Scientist: The target is flagellar protein FliT, with this sequence: MPDVSSLLSAIYKLTEEIRRCTEDRDYRALQEKLNERGKRLEELRRVISHELTPDQRKAVGEGLKEVLRANHELQDLLKSHEEQLKEEYDRLRKGRRGIRAYLNTSSRRY

The starting binder is: MIEEAEKRLRELLKSSDDGNTAKTDEIIALLMIIIDYNQKEQVKILERIIKKIRSDKGDKSGHKKIR

Structure prediction before any mutation:
């Protein structure tokens, strides 16, 4: 049976790695890390479905609070990146409006 | 749903009573609910980001969508 502390440590480290992948805009690595964290969260859920000792309760409570704290920053960062992509797309669409008019009057060269 | 869980968690954490096993178990359950929800939301956000990048690529036979 996996150790609760090991699972919590892994989940916290993955949360930090996910944040770094997000900052680096490494979305392939980000997807891999999110999938791995999802698996570890499922494992943790199974472990905590059993009765926990007082020490385990304390460790899970404190560990998950730390994960949640780190995750708040991650959530905001990821939403910000989505918004930045939306703004960049809108800017390209405004430029594409000009490009569309240009393409209508001249042949595309490539 | 998620908003209610977050509110209840904050109320429980604001209390300074740490000796209550039932309270601790409720805090753990709420933390798991919120973190699982955040996990699913982050997957959805990333899927939207990837889909947007792919849509730009698929719309144009251009060279690169990144930089």
């Amino acid at each position: 049976m996996p150790d609760v502390s090991s699972l919590l440590s892994a989940i916290y480290k993955l949360t930090e790695e996910i944040r770094r992948c997000t900052e680096d805009r490494d979305y392939r690595a980000l997807q891999e890390k999110l999938n791995e964290r999802g698996k570890r969260l499922e494992e943790l859920r199974r472990v905590i479905s059993h009765e926990l000792t007082p020490d385990q309760r304390k460790a899970v409570g404190e560990g998950l609070k730390e994960v949640l704290r780190a995750n708040h920053e991650l959530q905001d960062l990821l939403k910000s990146h989505e918004e930045q992509l939306k703004e960049e797309y809108d800017r390209l669409r405004k430029g594409r409006r000009g490009i569309r008019a240009y393409l209508n009057t001249s042949s595309r060269r490539y | 749903m998620i908003e209610e869980a977050e509110k209840r968690l904050r109320e429980l954490l604001k209390s300074s009573d740490d000796g209550n096993t039932a309270k601790t178990d409720e805090i753990i359950a709420l933390l798991m609910i919120i973190i699982d929800y955040n996990q699913k939301e982050q997957v959805k956000i990333l899927e939207r980001i990837i889909k947007k990048i792919r849509s730009d690529k698929g719309d144009k036979s251009g060279h690169k969508k990144i930089r």

Colleague: Every structure and outcome here is a model's prediction, not an experimental measurement.

Scientist: In the first trial, how is the favourability of binding affected by mutating the binder's R to Q at position 10, I to M at 35 and S to V at 61?

Colleague: It is predicted to be essentially unaffected, so the starting design remains the running best. M35 keeps the target's L41, V67 and L68 and trades L64 for N71, plausibly one hydrophobic fit replacing another. Positions 10 and 61 make no lasting contact.

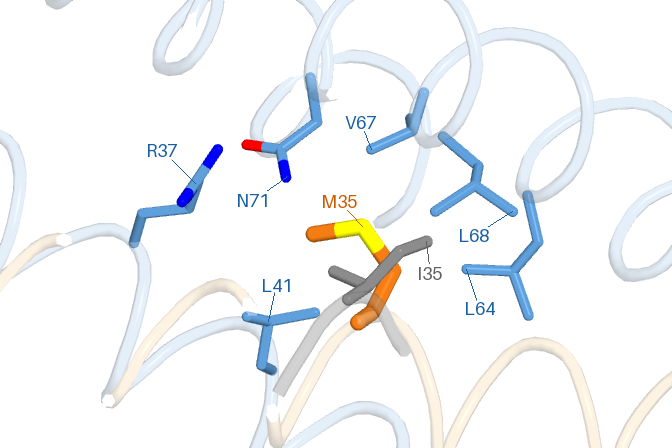
I to M at position 35, with the old side chain gray, the new one orange, and target residues including L41, L64 and N71 blue. These views use one predicted model apiece and draw its polar contacts as dashes; the discussion ignores those that don't recur across predictions.

Scientist: Does binding get worse or better with Q to F at position 42, K to Q at 65 and R to N at 67?

Colleague: Better, the prediction says, and this becomes the running best. Q42 hydrogen-bonds to the target's R37, N71 and Q75. F42 gives up those bonds and the L78 contact, but lies against L34, N71, L74 and Q75, while the binder's N38 gains a hydrogen bond to N71. A ring may suit this leucine-lined patch, though the two loop mutations, neither in steady contact, could contribute.

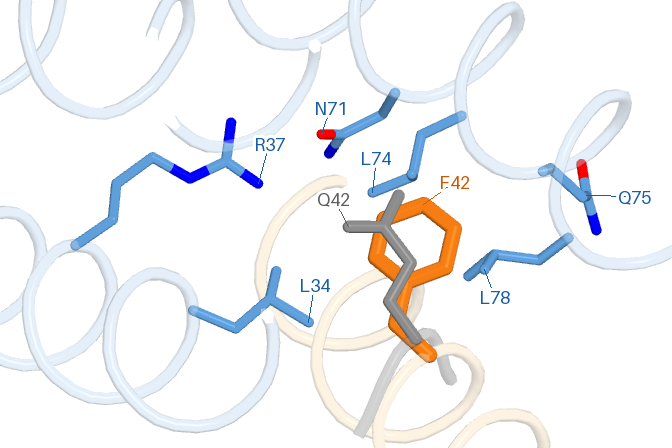
Q to F at position 42, among the target's L34, N71, L74 and Q75.

Scientist: Would T to Q at position 24 and D to T at 56 be a step backward?

Colleague: No, a predicted step forward, giving a new running best. Position 24 rests against the target's R57 before and after, and T56 grazes L92 as well as Y89. Such small contact changes don't explain the gain.

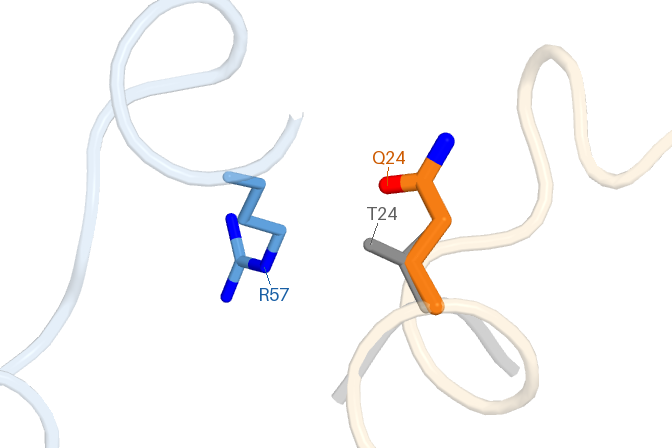
T to Q at position 24, beside the target's R57.

Scientist: Do I to W at position 27 and I to Y at 49 strengthen, weaken or preserve binding?

Colleague: They weaken it greatly, by this estimate, and are dropped. Position 27 goes from brushing the target's K65 to pressing on G61. Y49 keeps Y27 and E82, loses L85, and reaches L78, hydrogen-bonding to its backbone. Either bulky ring may crowd the interface.

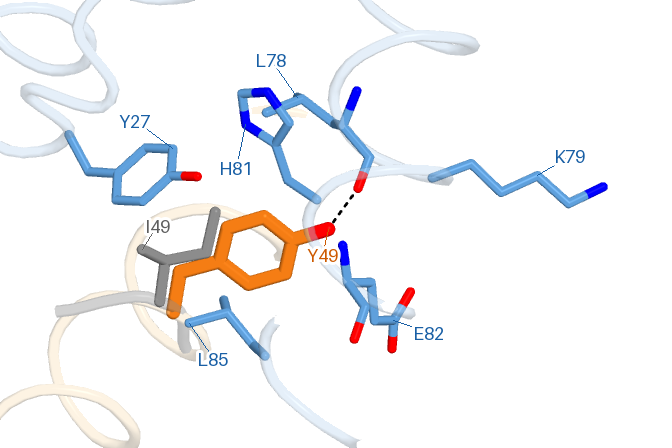
I to Y at position 49, near the target's Y27, L78, E82 and L85.

Scientist: How is binding affected by L to Q at position 9, Q to D at 24 and L to N at 31?

Colleague: Its predicted favourability goes down, so the running best stands. Position 9 still grazes the target's L68, and 24 still meets R57. N31 keeps L64 and L68 but loses K65. Asparagine may cover those leucines poorly, but its effect isn't isolated.

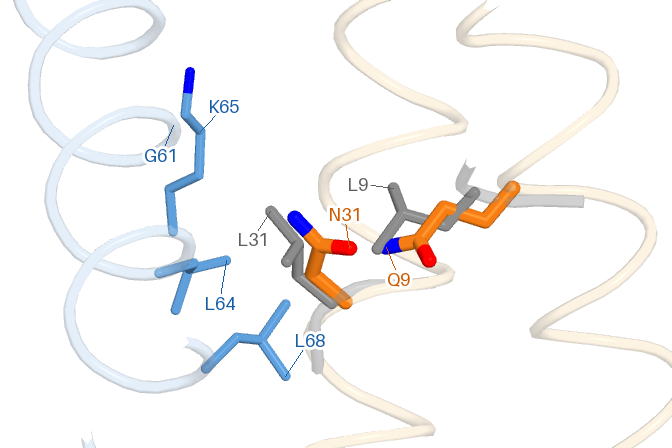
L to N at position 31 and L to Q at 9, with the target's L64, K65 and L68.

Scientist: Is binding worse or better with M to G at position 1, T to K at 21 and Q to Y at 39?

Colleague: Most likely neither, by the model, so none is kept. Y39 trades a hydrogen bond to the target's L34 backbone for one to N35, and leans on both residues. K21 brings a like charge near R57, and position 1 has no stable contact.

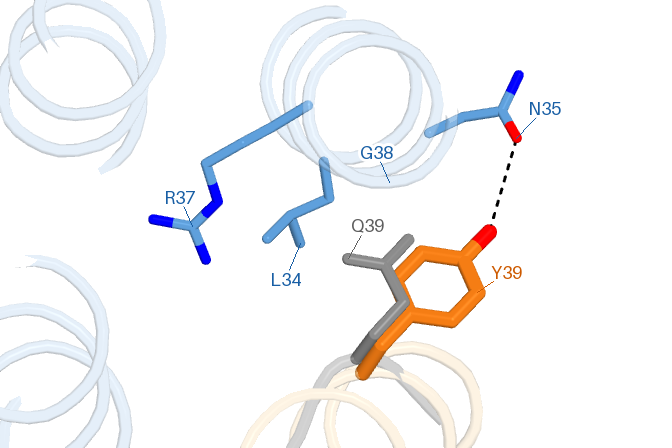
Q to Y at position 39, by the target's L34 and N35.

Scientist: Would M to L at position 32 and I to A at 45 set the binder back?

Colleague: No, the prediction is more like standing still, and the running best holds. L32 meets the target's R45 and L64 as methionine does. A45 only skims L78 and E82, suggesting that isoleucine's fuller contact with L78 is dispensable.

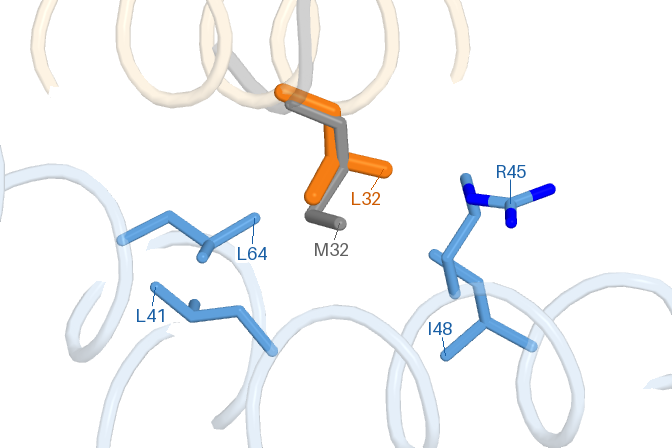
M to L at position 32, near the target's R45 and L64.

Scientist: What is your estimate for L to D at position 46, R to Y at 48 and T to W at 56?

Colleague: They preserve binding, by this estimate, and aren't adopted. D46 keeps the target's Y27, L30 and Q31, adding a hydrogen bond to Q31's backbone. Y48 touches E82 without arginine's salt bridge, while W56 spreads over E88, Y89 and L92. Gains and losses may cancel.

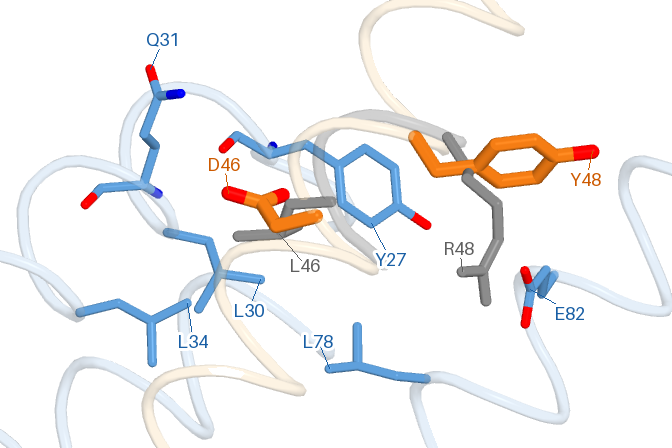
L to D at position 46 and R to Y at 48, with the target's Y27, L30, Q31 and E82.

Scientist: What happens to binding with I to V at position 35, L to K at 46 and I to V at 50?

Colleague: It is predicted to stay level, so nothing carries forward. The shorter V35 loses the target's L64 but keeps L41 and V67, and V50 still touches Y27. K46 retains leucine's partners and hydrogen-bonds to Q31, so this site seems to accept either charge.

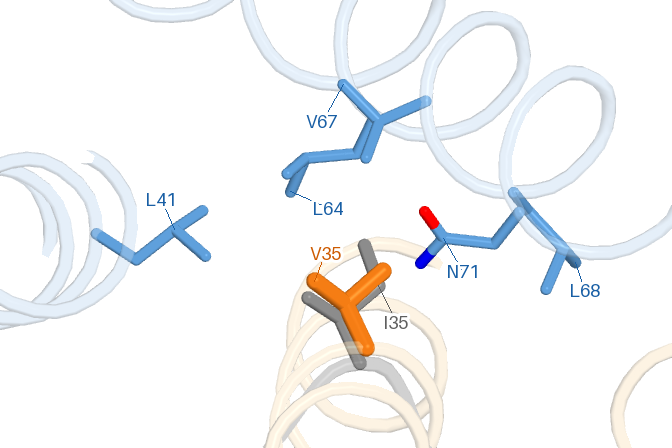
I to V at position 35, near the target's L41, L64 and V67.

Scientist: Worse or better with T to K at position 21 and S to L at 55?

Colleague: Most likely neither, as modelled, and the running best stays. Like threonine, K21 touches the target's R57, and its flexibility may soften the charge repulsion. L55 just reaches Y89, where serine has no steady partner.

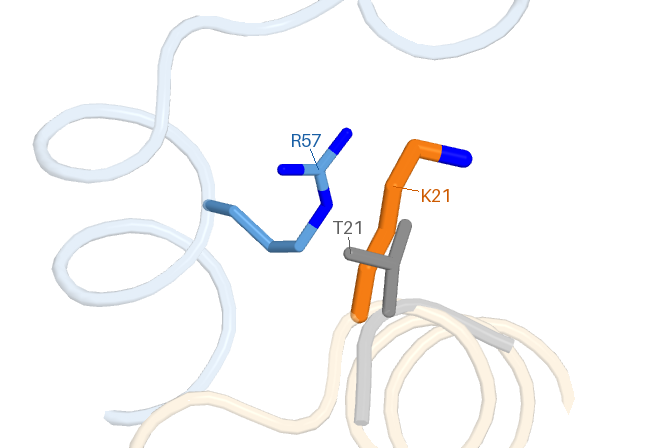
T to K at position 21, beside the target's R57.

Scientist: Would I to T at position 45 and I to V at 66 be a step backward?

Colleague: No, a predicted standstill, so both are left behind. Threonine, branched like isoleucine, keeps the contact with the target's L78. Position 66 is in a loop without lasting contacts.

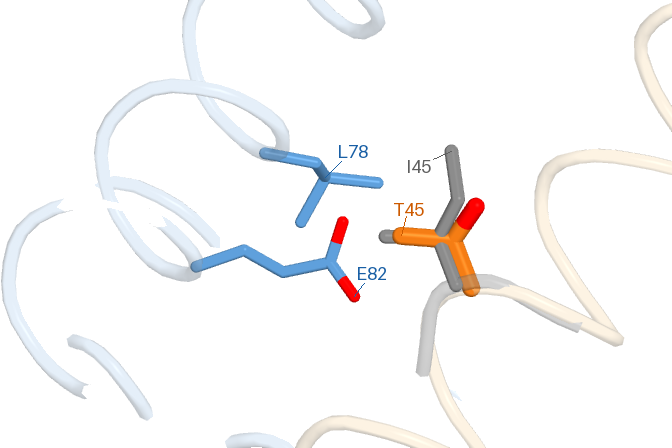
I to T at position 45, near the target's L78 and E82.

Scientist: Do I to L at positions 45 and 49, with Q to A at 65, strengthen, weaken or preserve binding?

Colleague: They preserve it, by this estimate, and the running best is unchanged. L45 stays on the target's L78, while L49 keeps Y27 and E82 and exchanges L85 for L78. Since Y49 also loses L85, that loss alone seems unlikely to explain the tyrosine trial. Position 65 remains unengaged.

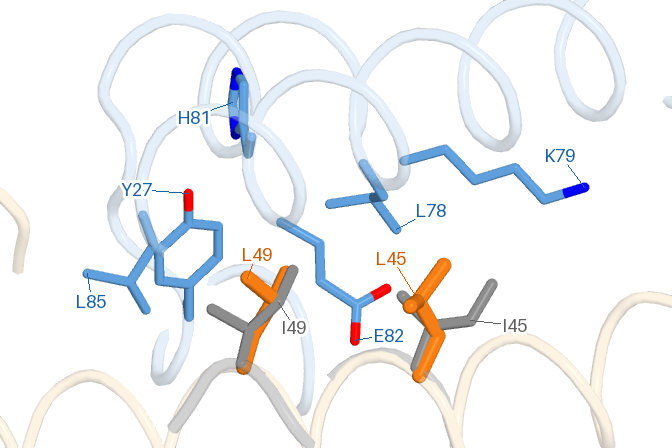
I to L at positions 49 and 45, with the target's Y27, L78, E82 and L85.

Scientist: How is binding affected by N to D at position 38 and I to K at 50?

Colleague: It is expected to be about the same, so neither is retained. D38 keeps the hydrogen bond to the target's N71 and adds one to Q75. K50 leaves Y27 to bond with Q31. Polar groups give up water to make such bonds, which may limit the benefit.

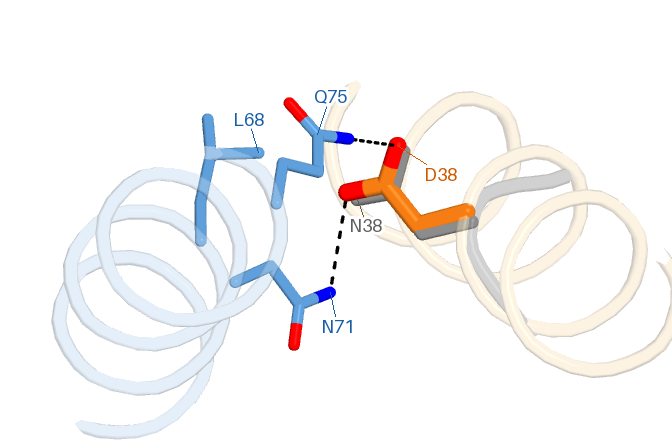
N to D at position 38, near the target's N71 and Q75.

Scientist: Does binding get worse or better with D to P at position 25 and F to M at 42?

Colleague: Much worse, the model predicts, and both are dropped. P25 touches the target's R57 but loses the salt bridge, and proline can distort a helix. M42 keeps phenylalanine's partners and adds L78, yet the binder's N38 loses its bond to N71. Either mutation could be responsible.

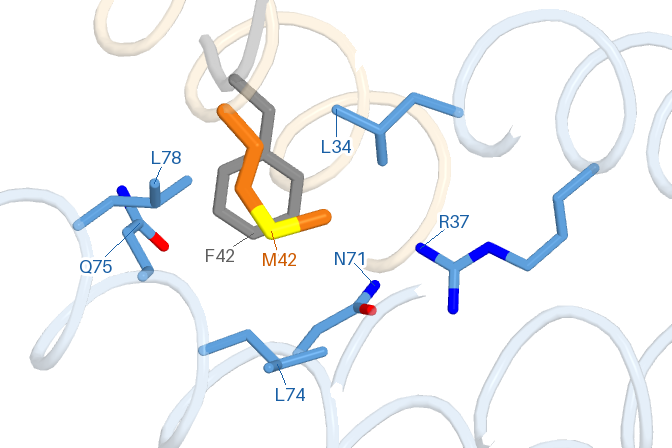
F to M at position 42, among the target's L34, N71, L74 and L78.

Scientist: Would L to Q at position 31 and L to I at 46 set things back?

Colleague: No, predicted binding stands still, as does the running best. I46 exchanges the target's Y27 for L78. Glutamine at 31 loses K65, keeps L64 and L68, and hydrogen-bonds to G61's backbone. Polarity is apparently tolerable here, perhaps because glutamine reaches further than asparagine.

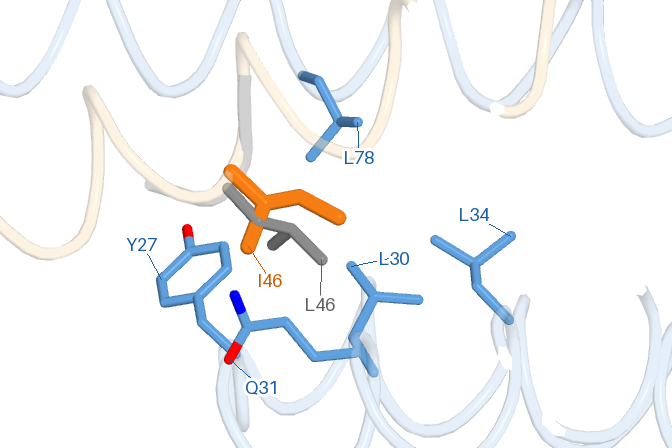
L to I at position 46, with the target's Y27, L30, Q31 and L78.

Scientist: What is your estimate for F to K at position 42 and I to T at 45?

Colleague: They weaken binding sharply, by this estimate, and are discarded. The binder shifts: K42 abandons the target's L34, N71, L74 and Q75 for L78 and a salt bridge with E82, while T45 only grazes E82. The binder's N38 and Q39 lose their hydrogen bonds. T45 is tolerated in an earlier trial, so lysine is the likely cause, its charge ill suited to the leucine-lined patch.

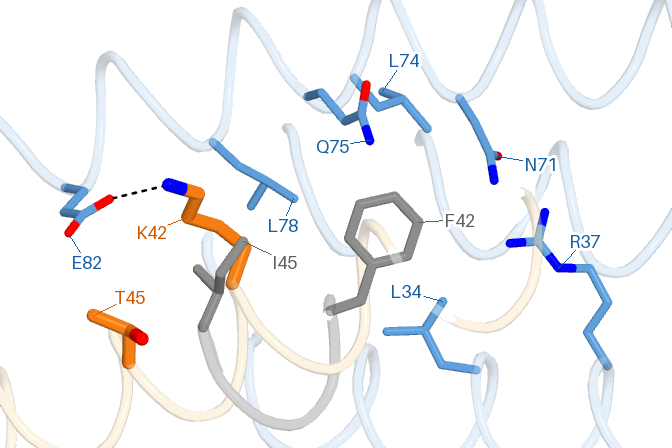
F to K at position 42 and I to T at 45, with the target's L34, L74, L78 and E82.

Scientist: How does binding respond to D to N at position 25 and Q to N at 65?

Colleague: It is predicted to be much the same, leaving the running best in place. N25 replaces the salt bridge to the target's R57 with a hydrogen bond, so the charge seems optional. Position 65 still has no partner.

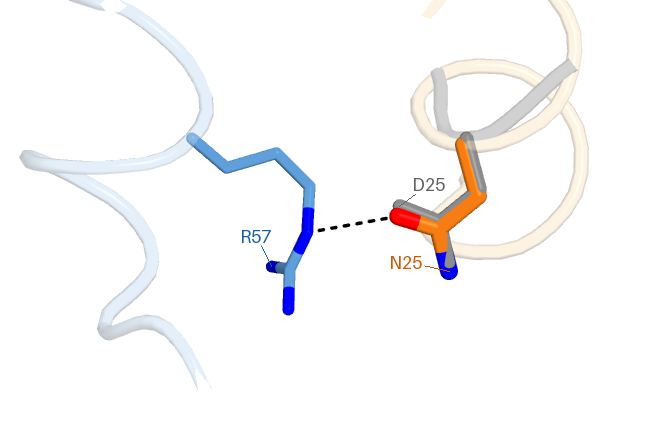
D to N at position 25, beside the target's R57.

Scientist: Worse or better with Q to Y at position 39, R to K at 48 and Q to D at 65?

Colleague: Most likely neither, as computed, so none carries forward. Y39 again exchanges its bond to the target's L34 backbone for contact with L34 and N35. K48 loses the salt bridge and only brushes E82, again suggesting that pairing is dispensable. D65 makes no steady contact.

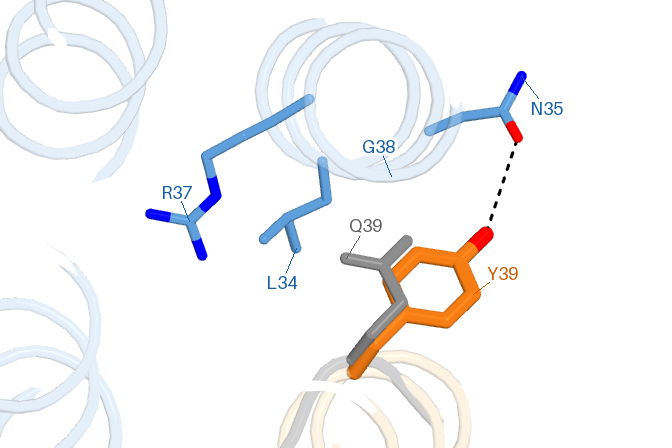
Q to Y at position 39, near the target's L34 and N35.

Scientist: Would E to Y at position 6 and K to W at 52 be a step backward?

Colleague: No, more like standing still in the prediction, and neither is kept. Position 6 goes from grazing the target's H72 to hydrogen-bonding with it and covering L68. Position 52 goes from skimming L85 to lying across L85, K86 and Y89, while the binder's I50 loses Y27. The added contact brings no evident gain.

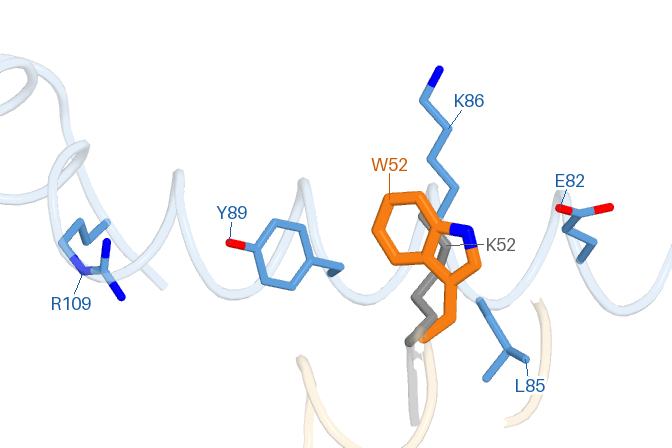
K to W at position 52, with the target's L85, K86 and Y89.

Scientist: Which design is best overall?

Colleague: The one from the third trial, predicted to bind far better than the start, with a confidently modelled interface. It carries Q24, F42, T56, Q65 and N67: MIEEAEKRLRELLKSSDDGNTAKQDEIIALLMIIIDYNQKEFVKILERIIKKIRSTKGDKSGHKQIN

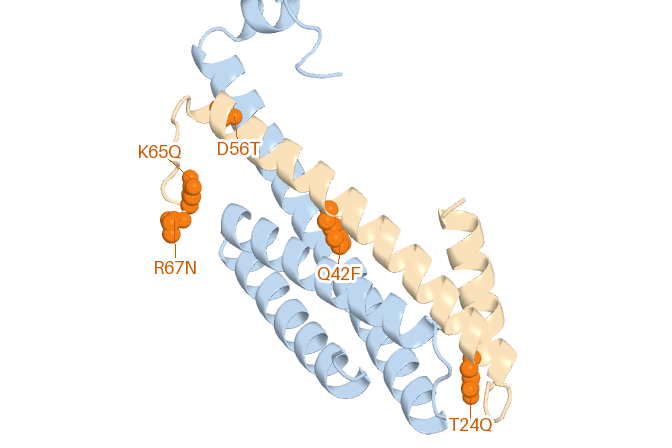
The final complex, with the target pale blue, the binder pale orange and side chains differing from the start as orange spheres.

Scientist: What does this target want from a binder?

Colleague: The predictions favor one long helix laying hydrophobic side chains along FliT's helices. Position 42 looks central, with phenylalanine against the target's L34 and L74. Medium-sized, mostly aliphatic residues suit binder positions 28, 31, 32 and 35, over the target's L41, V60, L64, V67 and L68, and positions 49 and 53, by its Y27 and L85. Polar residues suit 24 and 25, facing the target's R57, and 38, facing its N71. Positions 39, 45, 46, 48 and 50 accept varied chemistry.

The predictions argue most clearly against lysine at 42. They also disfavor, only as combinations, P25 with M42, W27 with Y49, and Q9 with D24 and N31. Extra aromatic contact at the edges offers no predicted advantage.